# Mutations in a helical minibinder against Gp10

Target, Gp10: MSALVVRNAIGSVGAAKGYAGAAATGAKSPYYVVSRVSGARDMAIGGATGGKSGVYQIDAYASTYTDADALADRVIERAYAAEQFSVGGVNDLPDDYSSDSGDFRVSLEISVEF

Starting binder, 68 residues: MEELMRAMRAEIEAYAARNSNRPDLLRFLNRAMREYSAILRAQGGSDYDVRRLRKFLQRVQERVFSRL

Predicted complex (target, then binder):
Amino acid sequence: MSALVVRNAIGSVGAAKGYAGAAATGAKSPYYVVSRVSGARDMAIGGATGGKSGVYQIDAYASTYTDADALADRVIERAYAAEQFSVGGVNDLPDDYSSDSGDFRVSLEISVEF
Amino acid sequence: MEELMRAMRAEIEAYAARNSNRPDLLRFLNRAMREYSAILRAQGGSDYDVRRLRKFLQRVQERVFSRL
Repeated sequence: MSALVVRNAIGSVGAAKGYAGAAATGAKSPYYVVSRVSGARDMAIGGATGGKSGVYQIDAYASTYTDADALADRVIERAYAAEQFSVGGVNDLPDDYSSDSGDFRVSLEISVEF
Repeated sequence: MEELMRAMRAEIEAYAARNSNRPDLLRFLNRAMREYSAILRAQGGSDYDVRRLRKFLQRVQERVFSRL
């Protein structure tokens, strides 16, 4: 299971496009990025009981912290609504600000099971 | 709104207390998030109300799926 499958299930959130792995060069906020942190690659048999799972990082970018936070909330809401996988947990990660881009980043980890 | 949210939380807790089958519980919590958030929004709930429901569901997930 790849970050692309997770990104495709979530889709665009309002004006915010989703990217798998890395944002396109020149991407303008708002947007989000889905990256794989860990997971078994088809090693498990037997389904959703932890046989097939993965941990993904969601990075939501926007020009204000409030907008980045709201985008992260909406992305997670979409992840829970996806039929391709079930969200097993969500953990907050440290946020960031880039003076180079002027964007705030709100980051989360989600665990998913197929 | 508060009474509706309380009823939703109670229903989620009751289901989690009765169901020990992990795959069923995981699917229920994901379905509940989707369906209950839609009900909240239909009753005039804000993004904040939906976030409150989500945070509650996350606490339930942590409690029942936690590894020690």

The site on Gp10 spans a helix and the strands beside it. The helix presents acidic Asp69, Asp73 and Glu77, basic Arg74, and uncharged Ile76, Tyr80 and Ala81, with Glu83 in the loop that follows. The strands contribute Ser86, Val87, Gly88, Val90 and Glu113. The binder meets this surface with its second and third helices.

Every structure and binding outcome here is a prediction, with no affinity measurement behind it. Each design adds one mutation to the current lead, which is initially the starting binder.

## R41N

Arg41, on binder helix 2, forms a salt bridge with target Glu77 while lying near the like charge of target Arg74. The binder with R41N should bind Gp10 far less avidly than the current lead.

The mutant has no reliable modelled position on the target. Asparagine removes any repulsion from Arg74, but it is short and neutral, so the lost pairing with Glu77 probably outweighs that relief. Arg41 stays.

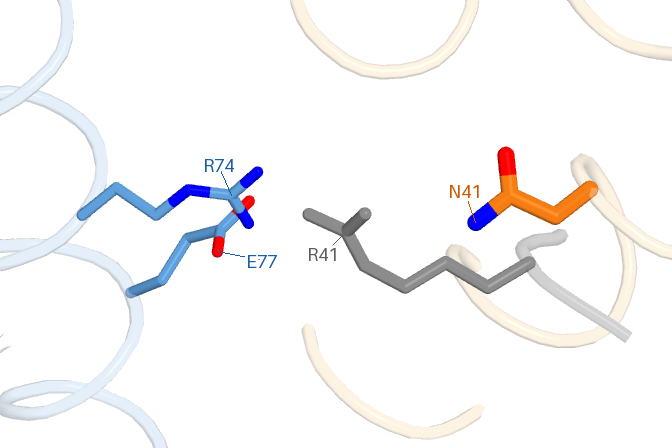
R41N beside target Arg74 and Glu77, with the old side chain in gray, the new one in orange and target residues in blue. The close-ups each come from a single predicted structure, whose polar contacts are dashed; the discussion ignores those that don't recur across predictions.

## R34F

Arg34, also on binder helix 2, rests against target Ala81 and pairs with Glu83. Should R34F be adopted, the target is predicted to be held much more weakly.

The binding arrangement becomes uncertain. A rigid aromatic ring may fit poorly where a flexible chain lay between Ala81 and the acidic loop residue. The mutation is dropped.

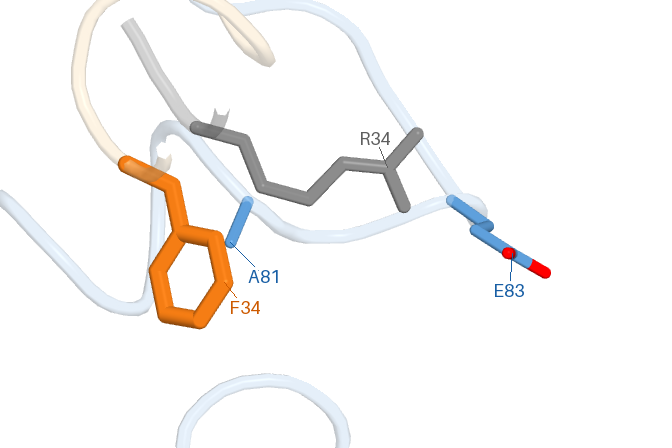
R34F with target Ala81 and Glu83.

## E62I

Glu62, on binder helix 3, only grazes target Asn91. With E62I, predicted target binding is diminished.

No dependable complex emerges, and so marginal a contact does not explain why. Isoleucine may be unsuited to a position that is probably exposed to water. Glu62 is kept.

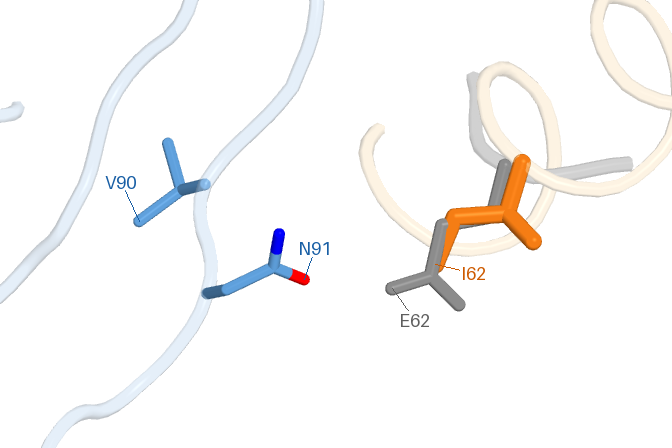
E62I near target Val90 and Asn91.

## R41A

This design cuts binder Arg41, the partner of target Glu77 and neighbor of Arg74, back to alanine. Predicted affinity for the target worsens sharply.

The binder's placement is again unresolved. Alanine is very comfortable in a helix, so the loss more likely reflects the missing charge and reach than a disturbed backbone. The current lead stands.

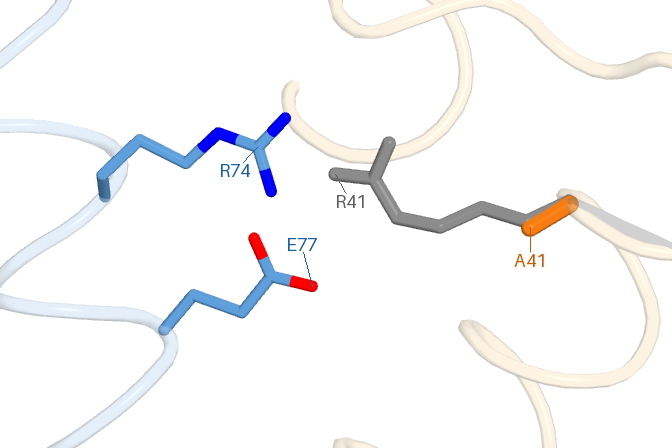
R41A laid onto the earlier design's pose, with target Arg74 and Glu77.

## R34T

Here threonine replaces binder Arg34, which contacts target Ala81 and Glu83. R34T probably makes little difference to binding, according to the prediction.

Thr34 still touches Ala81 but has no salt bridge to Glu83. Elsewhere, binder Asp47 loses its bridge to target Arg74, and binder Arg51 no longer lies snugly against Asp73. The Glu83 pairing thus looks dispensable, which suggests that phenylalanine's difficulty was bulk or shape. With no gain, the mutation is not carried forward.

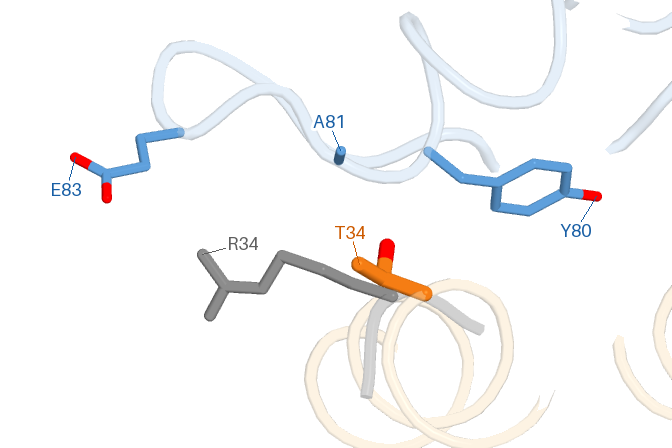
R34T with target Tyr80, Ala81 and Glu83.

## N30F

Asn30, on binder helix 2, nestles against target Tyr80 and Ser86 and hydrogen bonds to the backbone of Val87. The computed verdict on N30F is that it strongly destabilizes binding.

The mutant finds no well-defined seat on Gp10. Phenylalanine cannot satisfy the backbone group that the asparagine amide engaged, and it may be too large for the space between the target's helix and strand. Asn30 is retained.

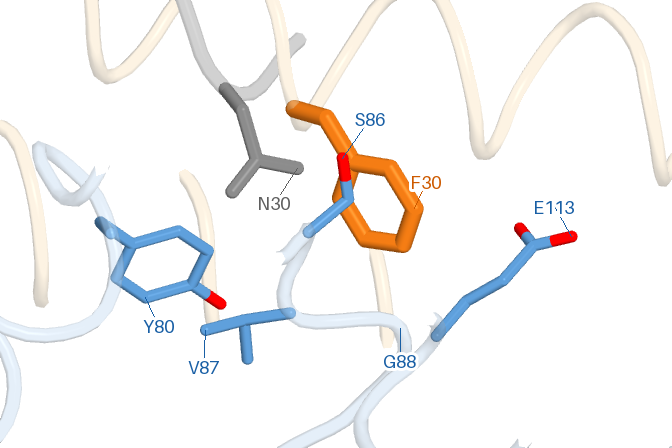
N30F among target Tyr80, Ser86, Val87, Gly88 and Glu113.

## F65L

Phe65, near the end of binder helix 3, just brushes target Gly88. The binder with F65L is expected to bind about as avidly as the current lead.

Leu65 makes the same faint contact. Both residues are hydrophobic, and the ring apparently offers the target nothing that leucine cannot. The current lead keeps Phe65.

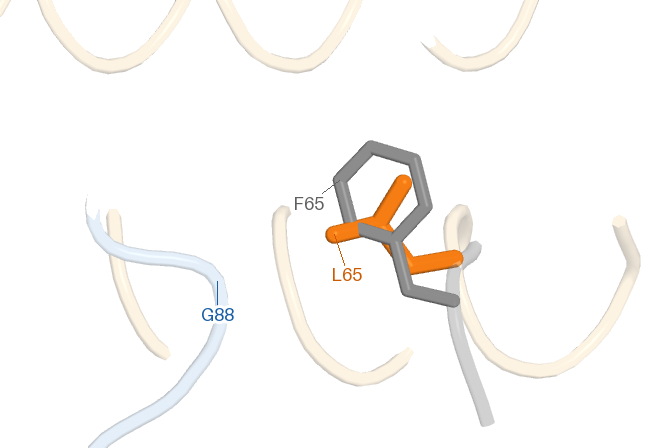
F65L next to target Gly88.

## R27L

Arg27, on binder helix 2, has a glancing contact with target Ser86. With R27L in place, the target should be held about equally tightly in the model.

Leu27 skims Ser86 in the same way. This arginine had no acidic partner on the target, which is probably why its charge can go without cost. The mutation is not adopted.

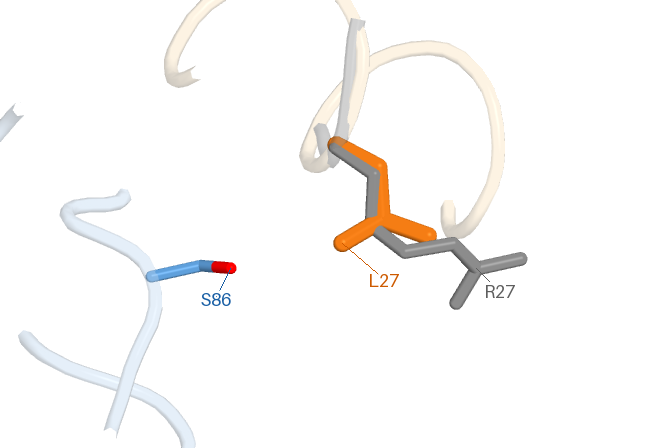
R27L next to target Ser86.

## D47E

Asp47, on binder helix 3, forms a salt bridge with target Arg74. In the D47E mutant, modelled binding is diminished.

The docking becomes ambiguous even though the charge is unchanged. Glutamate's extra methylene may misplace the carboxylate or add unhelpful flexibility. Since R34T loses this bridge at no evident cost, a broken bridge alone may not be the explanation. Asp47 stays.

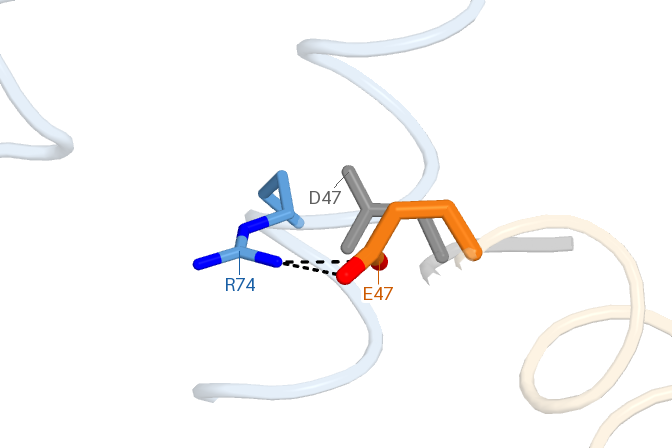
D47E with target Arg74.

## R34K

This design puts lysine in place of binder Arg34, which lies on target Ala81 and bridges to Glu83. Predicted affinity for the target improves.

Lys34 keeps both interactions, and binder Gln61 now also settles against target Gly88. Lysine offers the same charge on a slimmer end group, which may let the binder sit more comfortably. Together with the threonine and phenylalanine results, this suggests that fit matters more than charge here. The R34K design becomes the current lead.

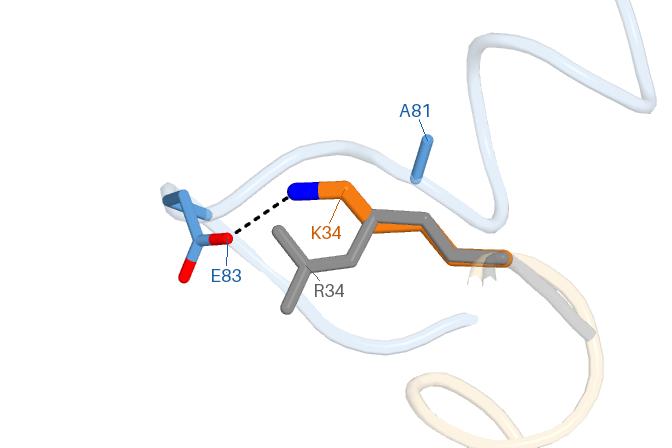
R34K with target Ala81 and Glu83.

## R54Y

Arg54, on binder helix 3, pairs with target Asp73 and lies across Ile76 and Tyr80. The prediction is that R54Y impairs binding.

Tyr54 still contacts Ile76 and Tyr80, and it both touches and hydrogen bonds to Asp73. Binder Val50 gains contact with target Glu77 and binder Gln58 bonds to the Val90 backbone, while binder Leu57 comes away from Tyr80. The new contacts apparently do not repay the loss of the salt bridge and the Leu57 packing. Arginine, which combines a nonpolar stem with a charged tip, is kept.

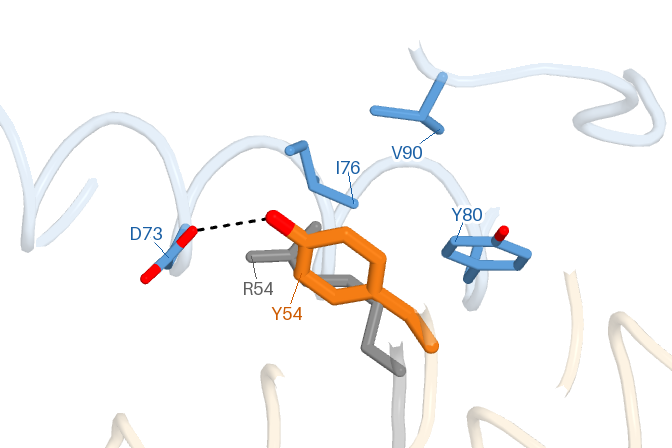
R54Y with target Asp73, Ile76, Tyr80 and Val90.

## Y48R

Tyr48, on binder helix 3, has no persistent contact with Gp10. Y48R is computed to be destabilizing for binding.

Arg48 makes no lasting contact either, so the interface does not account for the result. An indirect effect on a helix already rich in arginine is possible. Tyr48 remains.

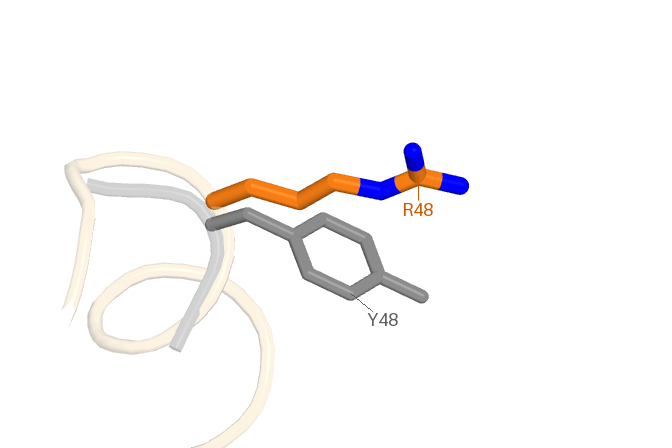
Y48R, with no target residue close enough to be drawn.

## L26R

Leu26, on binder helix 2, sits against Ser86 and Glu113 on the target's strands. The binder with L26R should bind far less avidly than the current lead, by prediction.

No trustworthy bound structure results. Although Glu113 is a potential partner for arginine, the position seems to need leucine's compact nonpolar shape, and a charge pressed against the strands would be costly to strip of water. The mutation is discarded.

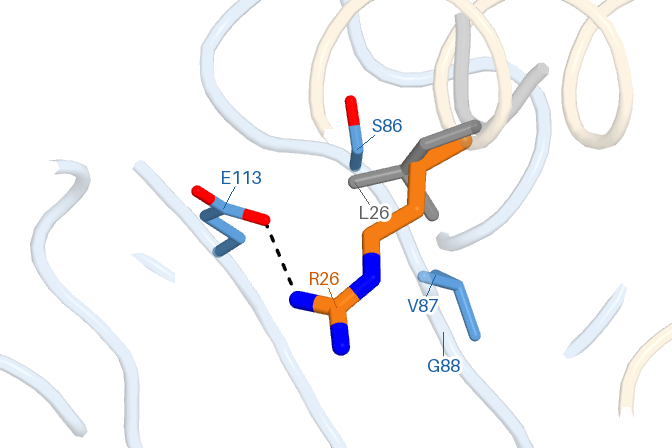
L26R with target Ser86, Val87, Gly88 and Glu113.

## R41M

Methionine now replaces binder Arg41, opposite target Glu77 and close to Arg74. Should R41M be adopted, the target is expected to be held much more weakly.

The model cannot place this binder with any certainty. Methionine preserves much of arginine's length but none of its charge. With asparagine and alanine faring similarly, the salt bridge to Glu77 is the likeliest requirement they all miss. Arg41 is retained.

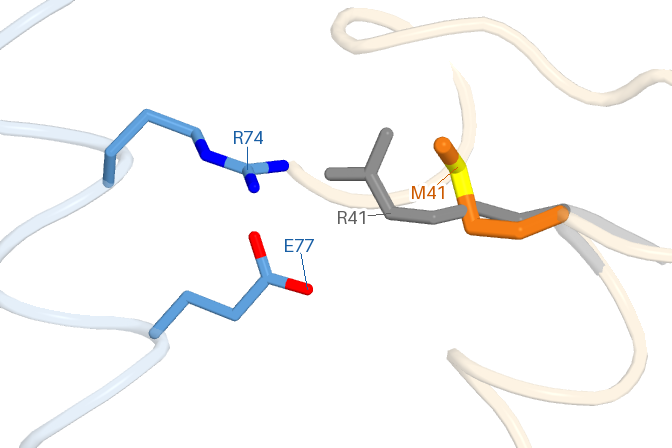
R41M superposed on the earlier design's pose, with target Arg74 and Glu77.

## Q61S

Gln61, on binder helix 3, touches target Tyr80 and Gly88 and hydrogen bonds to both Tyr80 and the Val87 backbone. With Q61S, predicted binding is greatly diminished.

The complex is left poorly defined. Serine can hydrogen bond, but it is probably too short to reach the target strand or fill the space glutamine occupied. Gln61 stays.

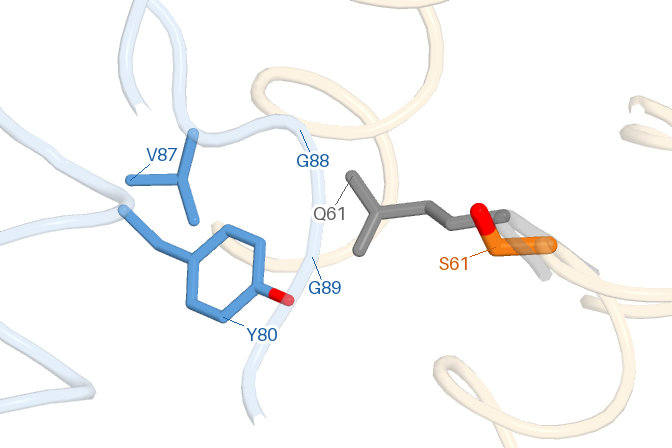
Q61S with target Tyr80, Val87, Gly88 and Gly89.

## R51V

Arg51, on binder helix 3, forms salt bridges with target Asp69 and Asp73 and leans on the latter. Under R51V, computed affinity for the target worsens markedly.

No convincing binding mode remains. Valine has neither the charge nor the length to serve this acidic patch, and its branched side chain is also less favorable in a helix. The current lead is unchanged.

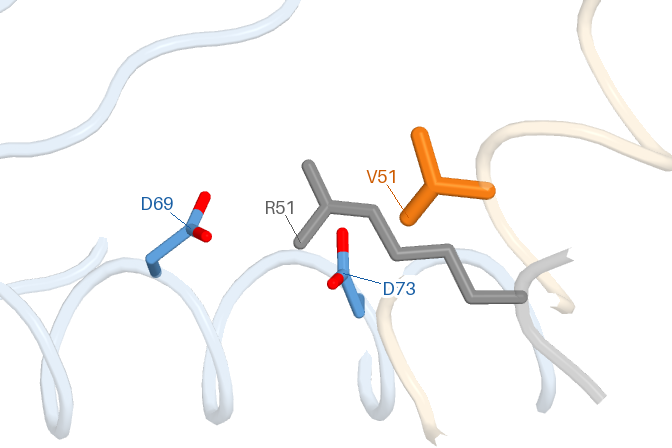
R51V with target Asp69 and Asp73.

## S37R

Ser37, on binder helix 2, lies just within reach of target Glu77. S37R is predicted to impair binding severely.

The binder's orientation on Gp10 becomes doubtful. An arginine could in principle pair with Glu77, but binder Arg41 already does so from the next helical turn, and target Arg74 is nearby. Crowding and repulsion are plausible causes. Ser37 is kept.

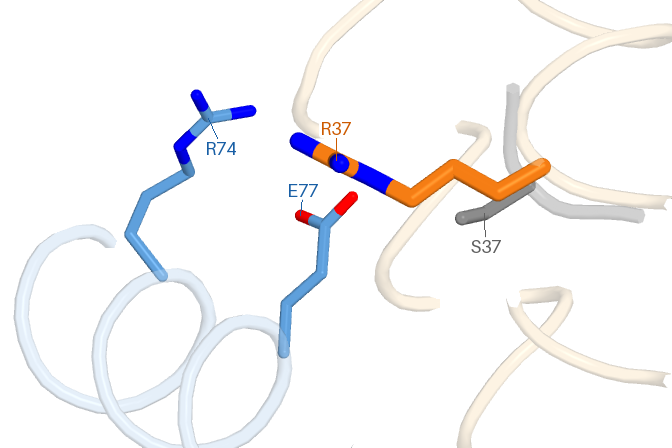
S37R laid onto the earlier design's pose, with target Arg74 and Glu77.

## R9E

Arg9, on binder helix 1, makes no sustained contact with the target. The computed verdict on R9E is that it strongly stabilizes binding.

Glu9 does not engage the target either, but contacts shift elsewhere. Binder Leu26 now reaches target Gly88, Asp47 lies closely against Arg74, and Val50 meets Glu77. Meanwhile binder Gln58 leaves target Val90, and Gln61 gives up its hydrogen bond and packing with Tyr80.

These shifts do not clearly explain so large a gain. Reversing a charge on a binder with surplus basic residues may ease internal repulsion and steady the helices. The design, carrying R34K and R9E, becomes the current lead.

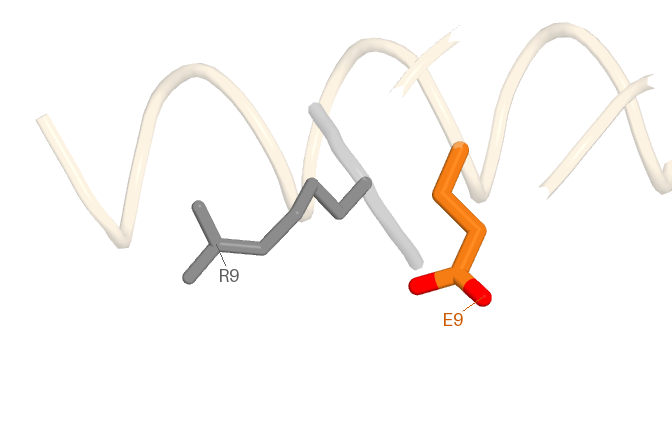
R9E, with no target residue near enough to be shown.

## L26E

Binder Leu26 now rests on target Ser86, Gly88 and Glu113. The binder with L26E is expected to bind far less avidly than the current lead.

It has no consistent placement on the target. Glutamate brings a negative charge up to Glu113, but since arginine also fares badly here, the shared cause is more likely the loss of nonpolar packing. Leu26 is retained.

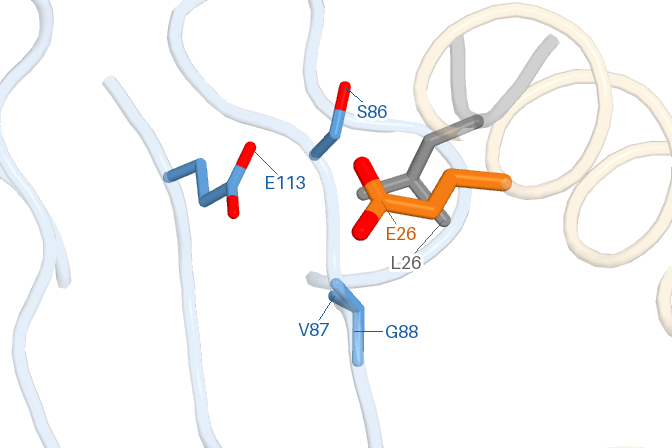
L26E with target Ser86, Val87, Gly88 and Glu113.

## The resulting binder

The best design overall carries R9E and R34K. It is predicted to bind far better than the starting binder, and its interface is modelled with confidence.

Final sequence: MEELMRAMEAEIEAYAARNSNRPDLLRFLNRAMKEYSAILRAQGGSDYDVRRLRKFLQRVQERVFSRL

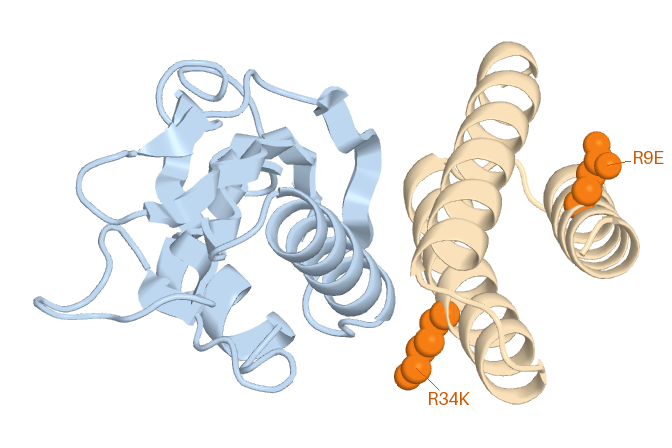
The whole final complex, with the target in pale blue, the binder in pale orange and the side chains that differ from the start as orange spheres.

## What Gp10 wants from a binder

Along the target helix, the predictions favor long, positively charged binder side chains matched to the acids: Arg41 for Glu77, Arg51 for Asp69 and Asp73, and Arg54 for Asp73, with its stem over Ile76 and Tyr80. Every neutral replacement tried at these positions lowers predicted binding. Opposite target Arg74, binder position 47 does better with aspartate than glutamate.

On the strands, the predictions favor nonpolar leucine at binder position 26 and amides that reach the target backbone, Asn30 to Val87 and, in the final model, Gln61 to Gly88. Binder Met33 and Leu57 cover Tyr80, and Val50 touches Glu77, though none of these was mutated. Lysine is the best residue tried at position 34, where it rests on Ala81; its bridge to Glu83 is absent from the final model.

The changes to avoid, on these predictions, are either charge at binder position 26, a bulky ring at 30 or 34, arginine at 37 and a short side chain at 61. Peripheral positions 27 and 65 accept leucine. Residues with little or no target contact can still matter, as the models favor glutamate at 9 and disfavor arginine at 48 and isoleucine at 62.